# Mutating a helical minibinder against ribosome-binding factor A

The starting design was an 88-residue helical minibinder, modelled against ribosome-binding factor A from Candidatus Niyogibacteria.

Target sequence: MANAKRSERAQTLILKLAADFIERDINPKETVTTVTRVELSPGMKEARVFISVWPDSREPEVLGLLKEAKRDFYEYMKKNFKIKYMPVFDFKADGGERARQKIEEILKNSK

Starting binder sequence: SKITEKEAIEEFKEAKKALRKEYGEGKGMLDFLKEAYEKIKNNPELKELALYFLATLSNYASYFFDSEEEKKELQKEVEELMKELASQ

Computed backbone of the complex, before any changes:
Amino acid sequence: MANAKRSERAQTLILKLAADFIERDINPKETVTTVTRVELSPGMKEARVFISVWPDSREPEVLGLLKEAKRDFYEYMKKNFKIKYMPVFDFKADGGERARQKIEEILKNSK
Amino acid sequence: SKITEKEAIEEFKEAKKALRKEYGEGKGMLDFLKEAYEKIKNNPELKELALYFLATLSNYASYFFDSEEEKKELQKEVEELMKELASQ
Repeated sequence: MANAKRSERAQTLILKLAADFIERDINPKETVTTVTRVELSPGMKEARVFISVWPDSREPEVLGLLKEAKRDFYEYMKKNFKIKYMPVFDFKADGGERARQKIEEILKNSK
Repeated sequence: SKITEKEAIEEFKEAKKALRKEYGEGKGMLDFLKEAYEKIKNNPELKELALYFLATLSNYASYFFDSEEEKKELQKEVEELMKELASQ
């Protein structure tokens, strides 16, 4: 099995599990938090989980909640992500930039 | 009937939850997306929220489906909904 395929499968599973955790434990009212991508370092030593928050003004709040929940997230991942060596997880803002770029593309093409 | 932004946010959360929980298969997910879209498409106050939700879900298509064909179909359908909404 190629290392790129193993890394891609791990990214996908981490993304799904992070989304489930956020839905369960990091779901403030009147916000939508979406996991947009996962980056794995070589050897899967570190995993960065990128999020986007609507509305934008609530993003620092959600990142703060995720920072406070890092230990709980690690425990959740220990139960649900079967891997020999667990990565160190970090949450990062995506800032909604991808979504805005997609919307701009759609608006240009609908003319 | 018009819904508020707060109500629309909760509808999108429920649609995302249903998409992951009940339908790991792409076909069922599309039906839930269309239902959520139908609830808000006629409310111009929620246009930006709806576009944002559809755009973010289009980014996830590869993560929620088993076949490349189903992923492409979902992405296409989401983009068509966005185009319809944007033309309003």

Binder helix 1 ran along the target's loop and strand from N27 to T34 and reached its acidic D20 and E23. Helix 3 crossed the target's strand residues S52 and W54, with helical target residues on either side: T12 and L15 at one end, A99 and I103 at the other. Helix 4 touched target K102, I103 and I106.

Nothing was tested at the bench, so all structures and effects on binding here are computed predictions. Each round mutated the best design so far, called the reference.

## Round 1: A55E and S62L

Both mutations lay in binder helix 3, where A55 rested against target A99 and S62 had no steady contact. The variant ranked higher and became the reference.

E55 still met A99 and also reached target K102, while L62 stayed clear of the target. Binder E79 and M82 lost contact with target I106 and I103, respectively. An acid beside a lysine is a plausible gain, but leucine also favors helices, and the two mutations were not separated.

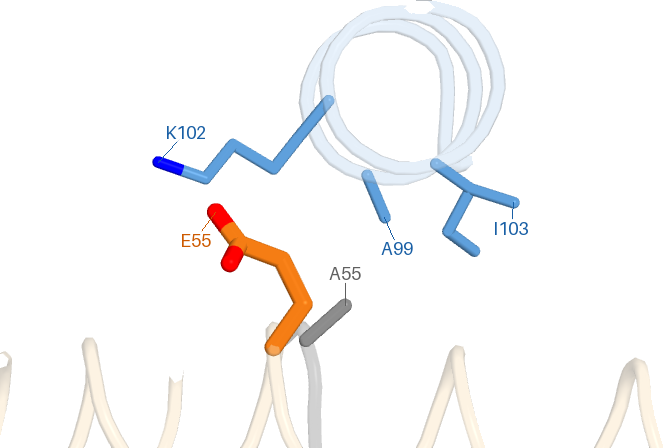
Binder mutation A55E near target A99, K102 and I103, with the old side chain gray, the new one orange and target residues blue. These views use one predicted model apiece and draw its polar contacts as dashes; the description keeps to bonds found in a majority of the models.

## Round 2: K6E, K13R and Y63Q

Binder K6 formed a salt bridge with target E30, K13 hydrogen-bonded to the backbone of target P28 and T31, and Y63 lay against target T12 and L15. The ranking was essentially unchanged, and the reference stayed.

E6 gave up the salt bridge, R13 added hydrogen bonds to target N27, and Q63 kept only L15. Gains and losses may have cancelled.

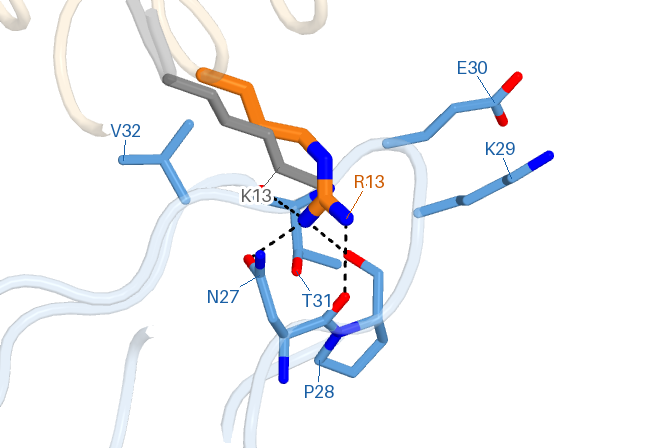
K13R beside target residues N27 to V32.

## Round 3: K16Q and L49W

Binder K16 paired with target E23 and bonded to the backbone of target T33, while L49 sat against target W54. This variant was predicted to bind worse and was dropped.

It had no reliable pose from which to read contacts. Glutamine cannot form a salt bridge, and tryptophan might have crowded W54, so either could have been responsible.

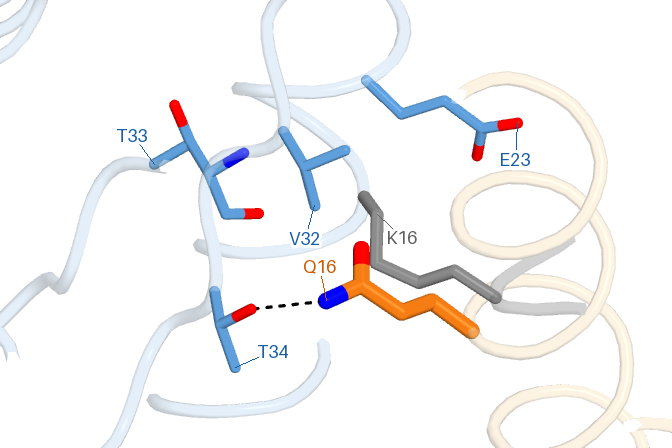
Binder K16Q near target E23, V32, T33 and T34.

## Round 4: E5R, K17R and Y52W

In helix 1, E5 hydrogen-bonded to target W54 and K17 touched target E23. In helix 3, Y52 bonded to target S52 and leaned on target W54 and A99. The combination was inferior by the score and was not kept.

Its placement on the target was uncertain. E5R removed a hydrogen-bond acceptor and reversed a charge, making it a suspect, but none of the three mutations was isolated.

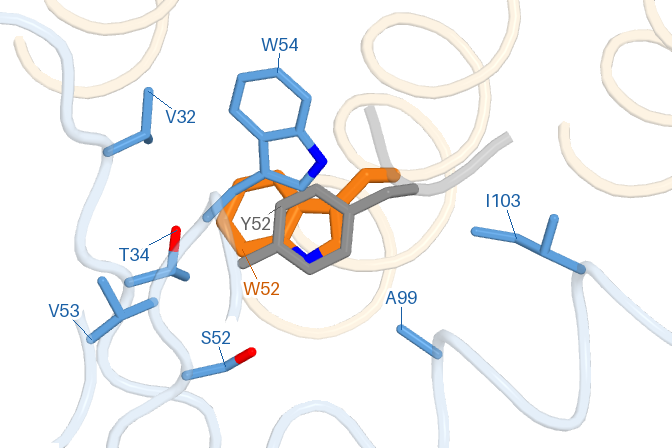
Y52W among target V32, S52, W54, A99 and I103.

## Round 5: Y60A

Binder Y60, in helix 3, lay against target A19 and T34. With alanine there, the design ranked lower, so the tyrosine stayed.

No dependable pose emerged. The ring probably filled space between a target helix and strand that a methyl group could not.

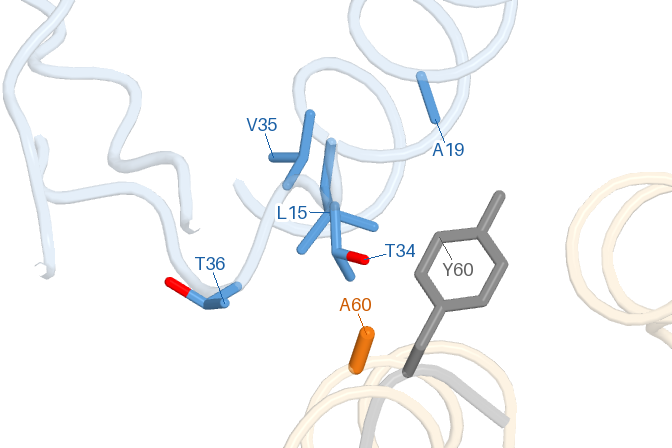
Y60A near target L15, A19 and T34.

## Round 6: Y60G, Y63Q and M82L

Binder Y60 covered target A19 and T34, Y63 covered target T12 and L15, and M82 in helix 4 touched target I106. Predicted binding was far worse, and the variant was discarded.

The model could not place it with confidence. Y60G was the likeliest cause, since alanine there had already hurt and glycine also destabilizes helices, though the other mutations may have contributed.

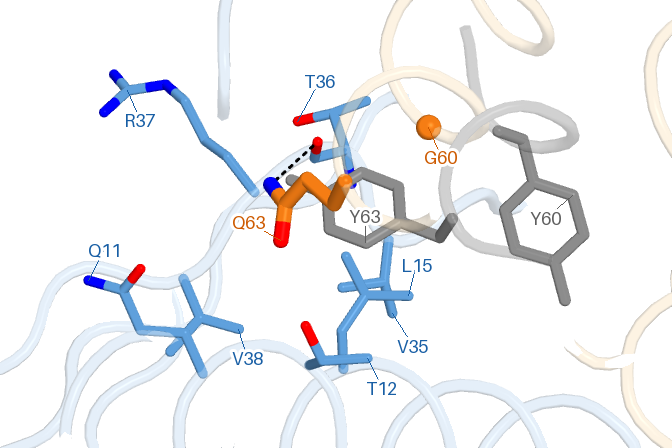
Y63Q and Y60G near target T12, L15, V35 and T36.

## Round 7: Y52V and A86Y

Binder Y52 engaged target S52, W54 and A99, whereas A86, near the end of helix 4, only grazed target I106, L107 and S110. The pair ranked far lower and was set aside.

The pose was unresolved. Valine lacks tyrosine's reach and suits helices poorly, but the new bulk at binder position 86 could also have interfered.

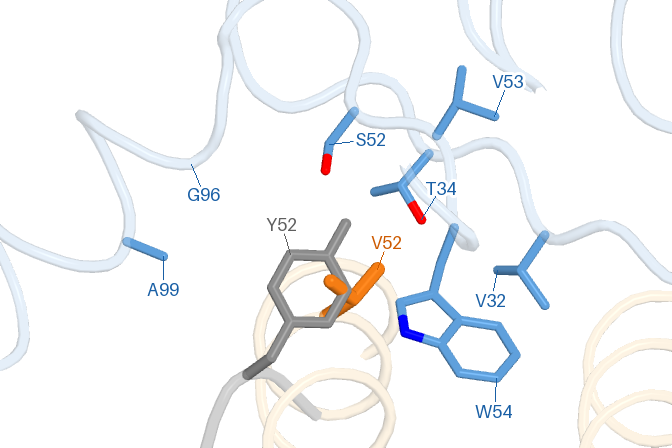
Y52V near target V32, S52, W54 and A99.

## Round 8: E55D and E79R

Binder E55 touched target A99 and K102, while E79 by then had no steady partner. The variant was about level by the score and did not replace the reference.

D55 formed a salt bridge with K102 but left A99, and R79 found no lasting contact. Either acid seemed acceptable beside the target's lysine, with the new salt bridge bringing no evident net gain.

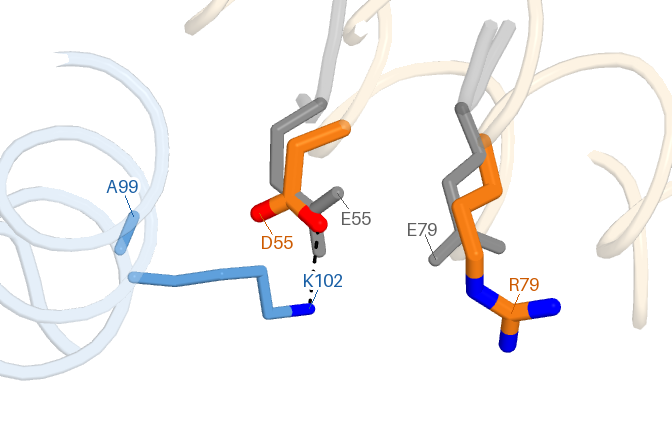
E55D and E79R, shown with target A99 and K102.

## Round 9: K13W

Binder K13 donated hydrogen bonds to the backbone of target P28 and T31 and rested on T31 and V32. Tryptophan was predicted to bind worse, and lysine was retained.

The mutant had no trustworthy pose. A rigid, bulky ring is probably a poor substitute for a flexible chain that delivers an amino group to backbone carbonyls.

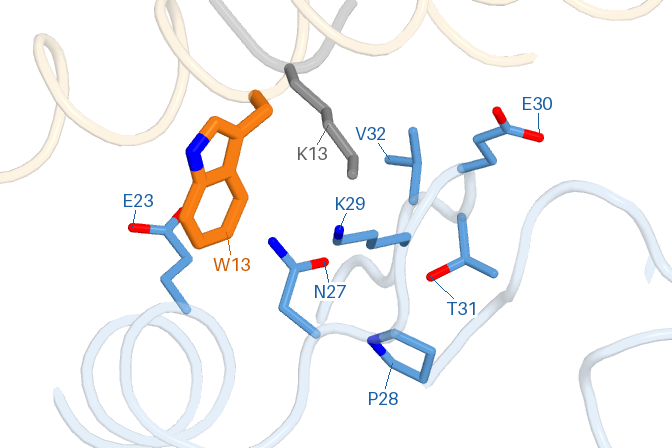
K13W near target E23 and residues N27 to V32.

## Round 10: L51F and Y52V

These helix 3 neighbors faced different partners: L51 met target I103, and Y52 met target S52, W54 and A99. The double mutant proved far inferior by the score and was dropped.

Its binding mode was uncertain. Both variants carrying Y52V had now fallen sharply, suggesting that the position needed a large side chain, although valine was never tried alone.

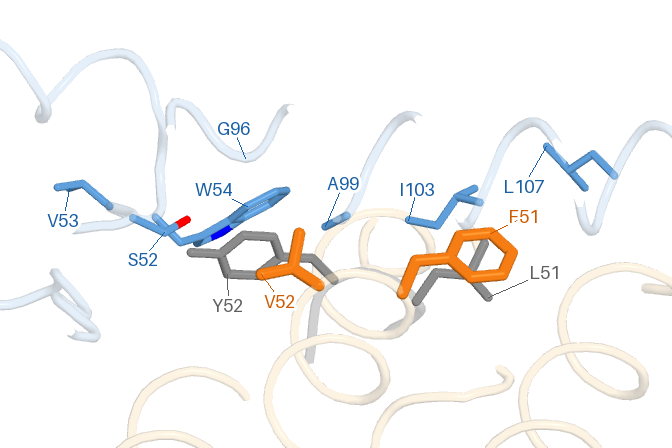
Y52V and L51F laid onto the earlier design's pose, near target S52, W54, A99 and I103.

## Round 11: L49A

Binder L49 made a nonpolar contact with target W54. Trimming it to alanine ranked far lower, leaving the reference in place.

No convincing pose was found. Leucine probably covered part of the tryptophan ring, and it may also have supported the binder's own fold.

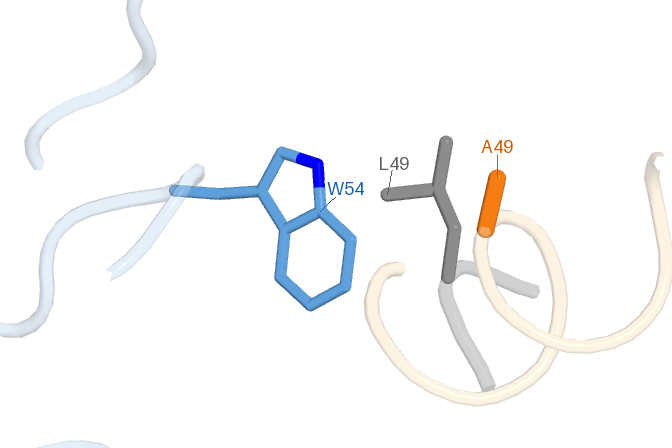
L49A laid onto the earlier design's pose, beside target W54.

## Round 12: F12I, K13S and L49I

Binder F12 touched target V32, K13 bonded to the backbone of target P28 and T31, and L49 met target W54. Together the mutations were predicted to bind far worse, and none was kept.

Without a reliable pose, the cause remained open. Serine may have been too short to reach the loop, and isoleucine, branched close to the backbone, packs differently from either residue it replaced.

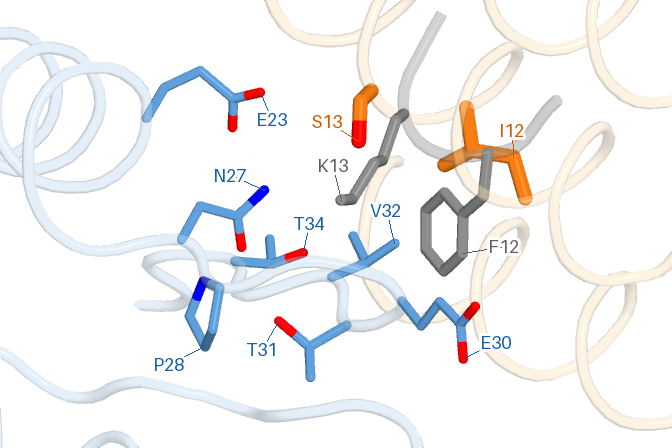
K13S and F12I near target N27, P28, T31 and V32.

## Round 13: E48R, Y52W and Y63Q

Along helix 3, E48 lay against target W54, Y52 engaged target S52, W54 and A99, and Y63 touched target T12 and L15. This variant ranked far higher and became the reference.

R48 formed a salt bridge with target E104 and touched L107. W52 gave up the tyrosine's hydrogen bond but spread across target V32, S52, V53 and W54. Q63 stayed on L15 and bonded through its backbone to T12. Elsewhere, binder K47 reached target L107, and Y60 left target T34.

Charge pairing and broader coverage of the strands could both have helped, but no single mutation can take the credit. Y52W had also appeared in round 4's lower-ranked variant, a reminder that a combination's result need not apply to each member.

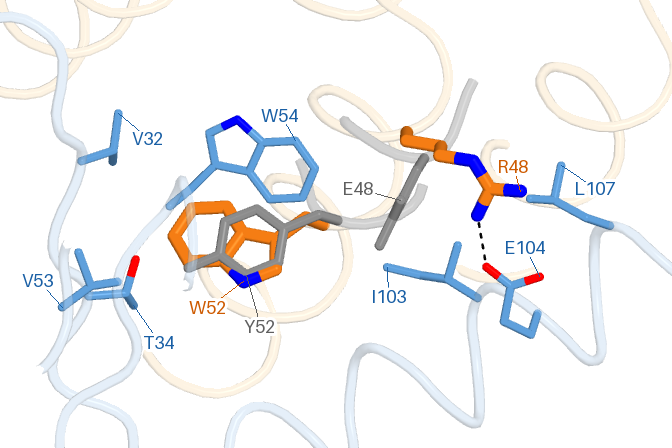
Y52W and E48R among target V32, V53, W54, E104 and L107.

## Round 14: K6E, K17R and Y60A

Binder K6 paired with target E30, K17 touched target E23, and Y60 now lay on target L15, A19 and V35. The result was far inferior by the score and was not adopted.

R17 gained a salt bridge with E23, but E6 put like charges together at E30, and A60 only brushed the target. Binder E5 and I9 also came away from target W54. Since K6E had been tolerated in round 2's combination, losing the tyrosine was the more likely main cost.

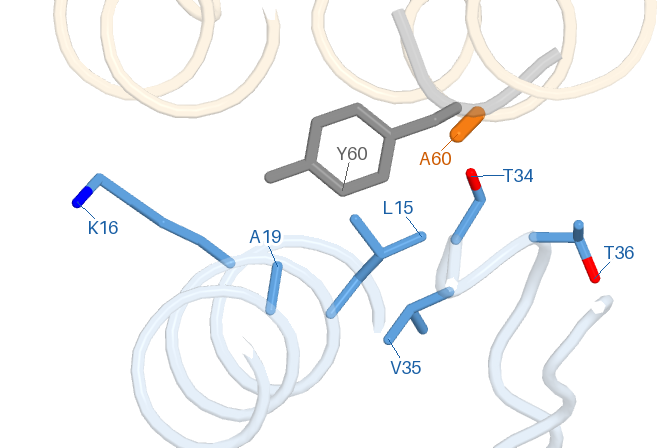
Y60A near target L15, A19, V35 and T36.

## Round 15: L57Q

Binder L57, in helix 3, made only glancing contact with target T34. Glutamine was predicted to bind better, and this design became the reference.

Q57 hydrogen-bonded to T34, and binder Q63 gained a bond to the backbone of target T36. The amide apparently suited the threonine's polar groups better than a loosely placed leucine had.

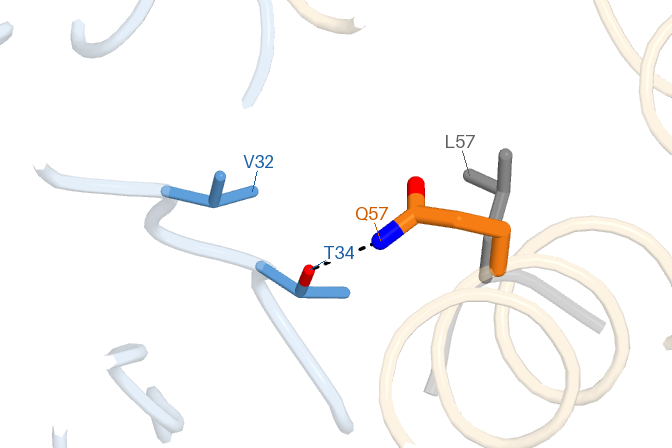
L57Q beside target V32 and T34.

## Round 16: Y60A

In the updated reference, binder Y60 rested on target L15 and A19. The alanine variant ranked far lower and was discarded.

A60 touched target L15 and T36 but not A19. New salt bridges appeared elsewhere, while binder I9 lost target V32 and R20 lost its pairing with target D20. As in round 5, the ring's bulk seemed to matter, and the new charge pairs did not make up for it.

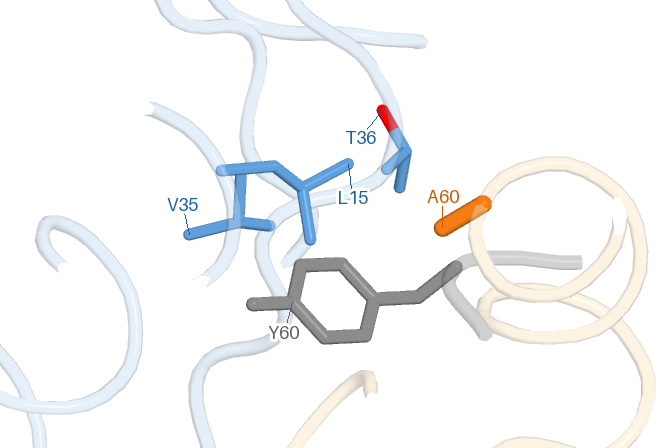
Y60A near target L15, V35 and T36, with the old binder laid onto the new pose.

## Round 17: K13R

Binder K13 bonded to target N27 and the backbone of P28 and T31, and it touched V32. Arginine was inferior by the score, so lysine remained.

R13 engaged target N27, P28 and K29 but lost T31 and V32, and binder I9 also left V32. The larger group may have favored the loop at the expense of the adjoining strand. In round 2, the accompanying mutations or a different pose could have masked that cost.

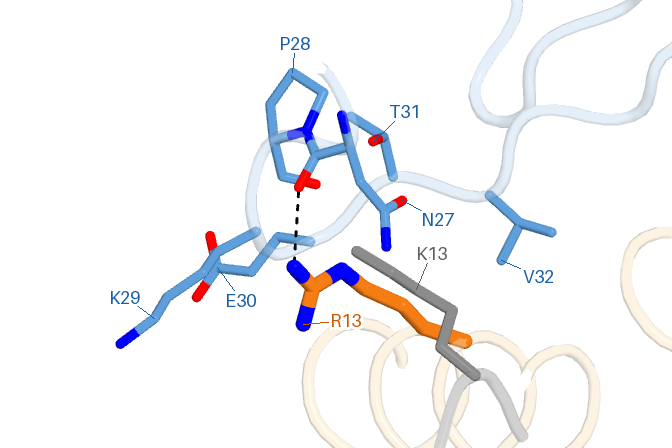
K13R against target residues N27 to V32.

## The final design

The best design came from round 15 and carried E48R, Y52W, A55E, L57Q, S62L and Y63Q, all in helix 3. It ranked far higher than the start, and its interface was predicted with confidence.

Final binder sequence: SKITEKEAIEEFKEAKKALRKEYGEGKGMLDFLKEAYEKIKNNPELKRLALWFLETQSNYALQFFDSEEEKKELQKEVEELMKELASQ

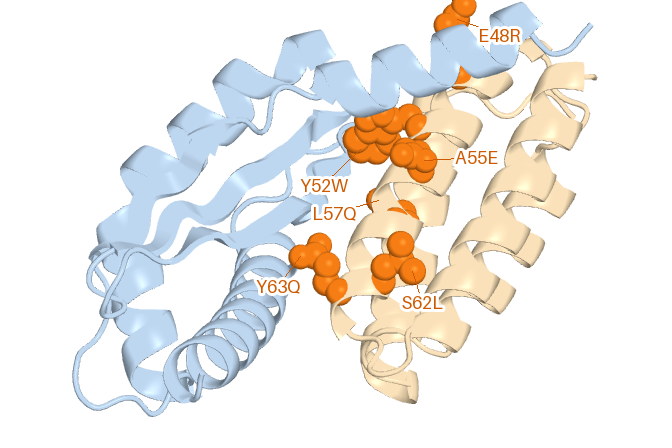
The final complex, with the target pale blue, the binder pale orange and side chains that differ from the start as orange spheres.

## What this target wants from a binder

The predictions favored substantial nonpolar side chains on helix 3: leucine at binder position 49 against target W54, tyrosine at 60 over target L15 and A19, and a large aromatic at 52 across target V32 and S52 to W54. Single mutations supported the first two, while the evidence for position 52 came only from combinations.

Around these, they favored well-matched polar groups: lysine at binder position 13 for the target's N27 to T31 loop, and glutamine at 57 for target T34. With less certainty, they supported arginine at 48 opposite target E104 and an acid at 55 near target K102.

The models argued against shrinking binder L49, Y52 or Y60, and against replacing K13, even with arginine. Added salt bridges did not rescue variants that had lost the ring at position 60.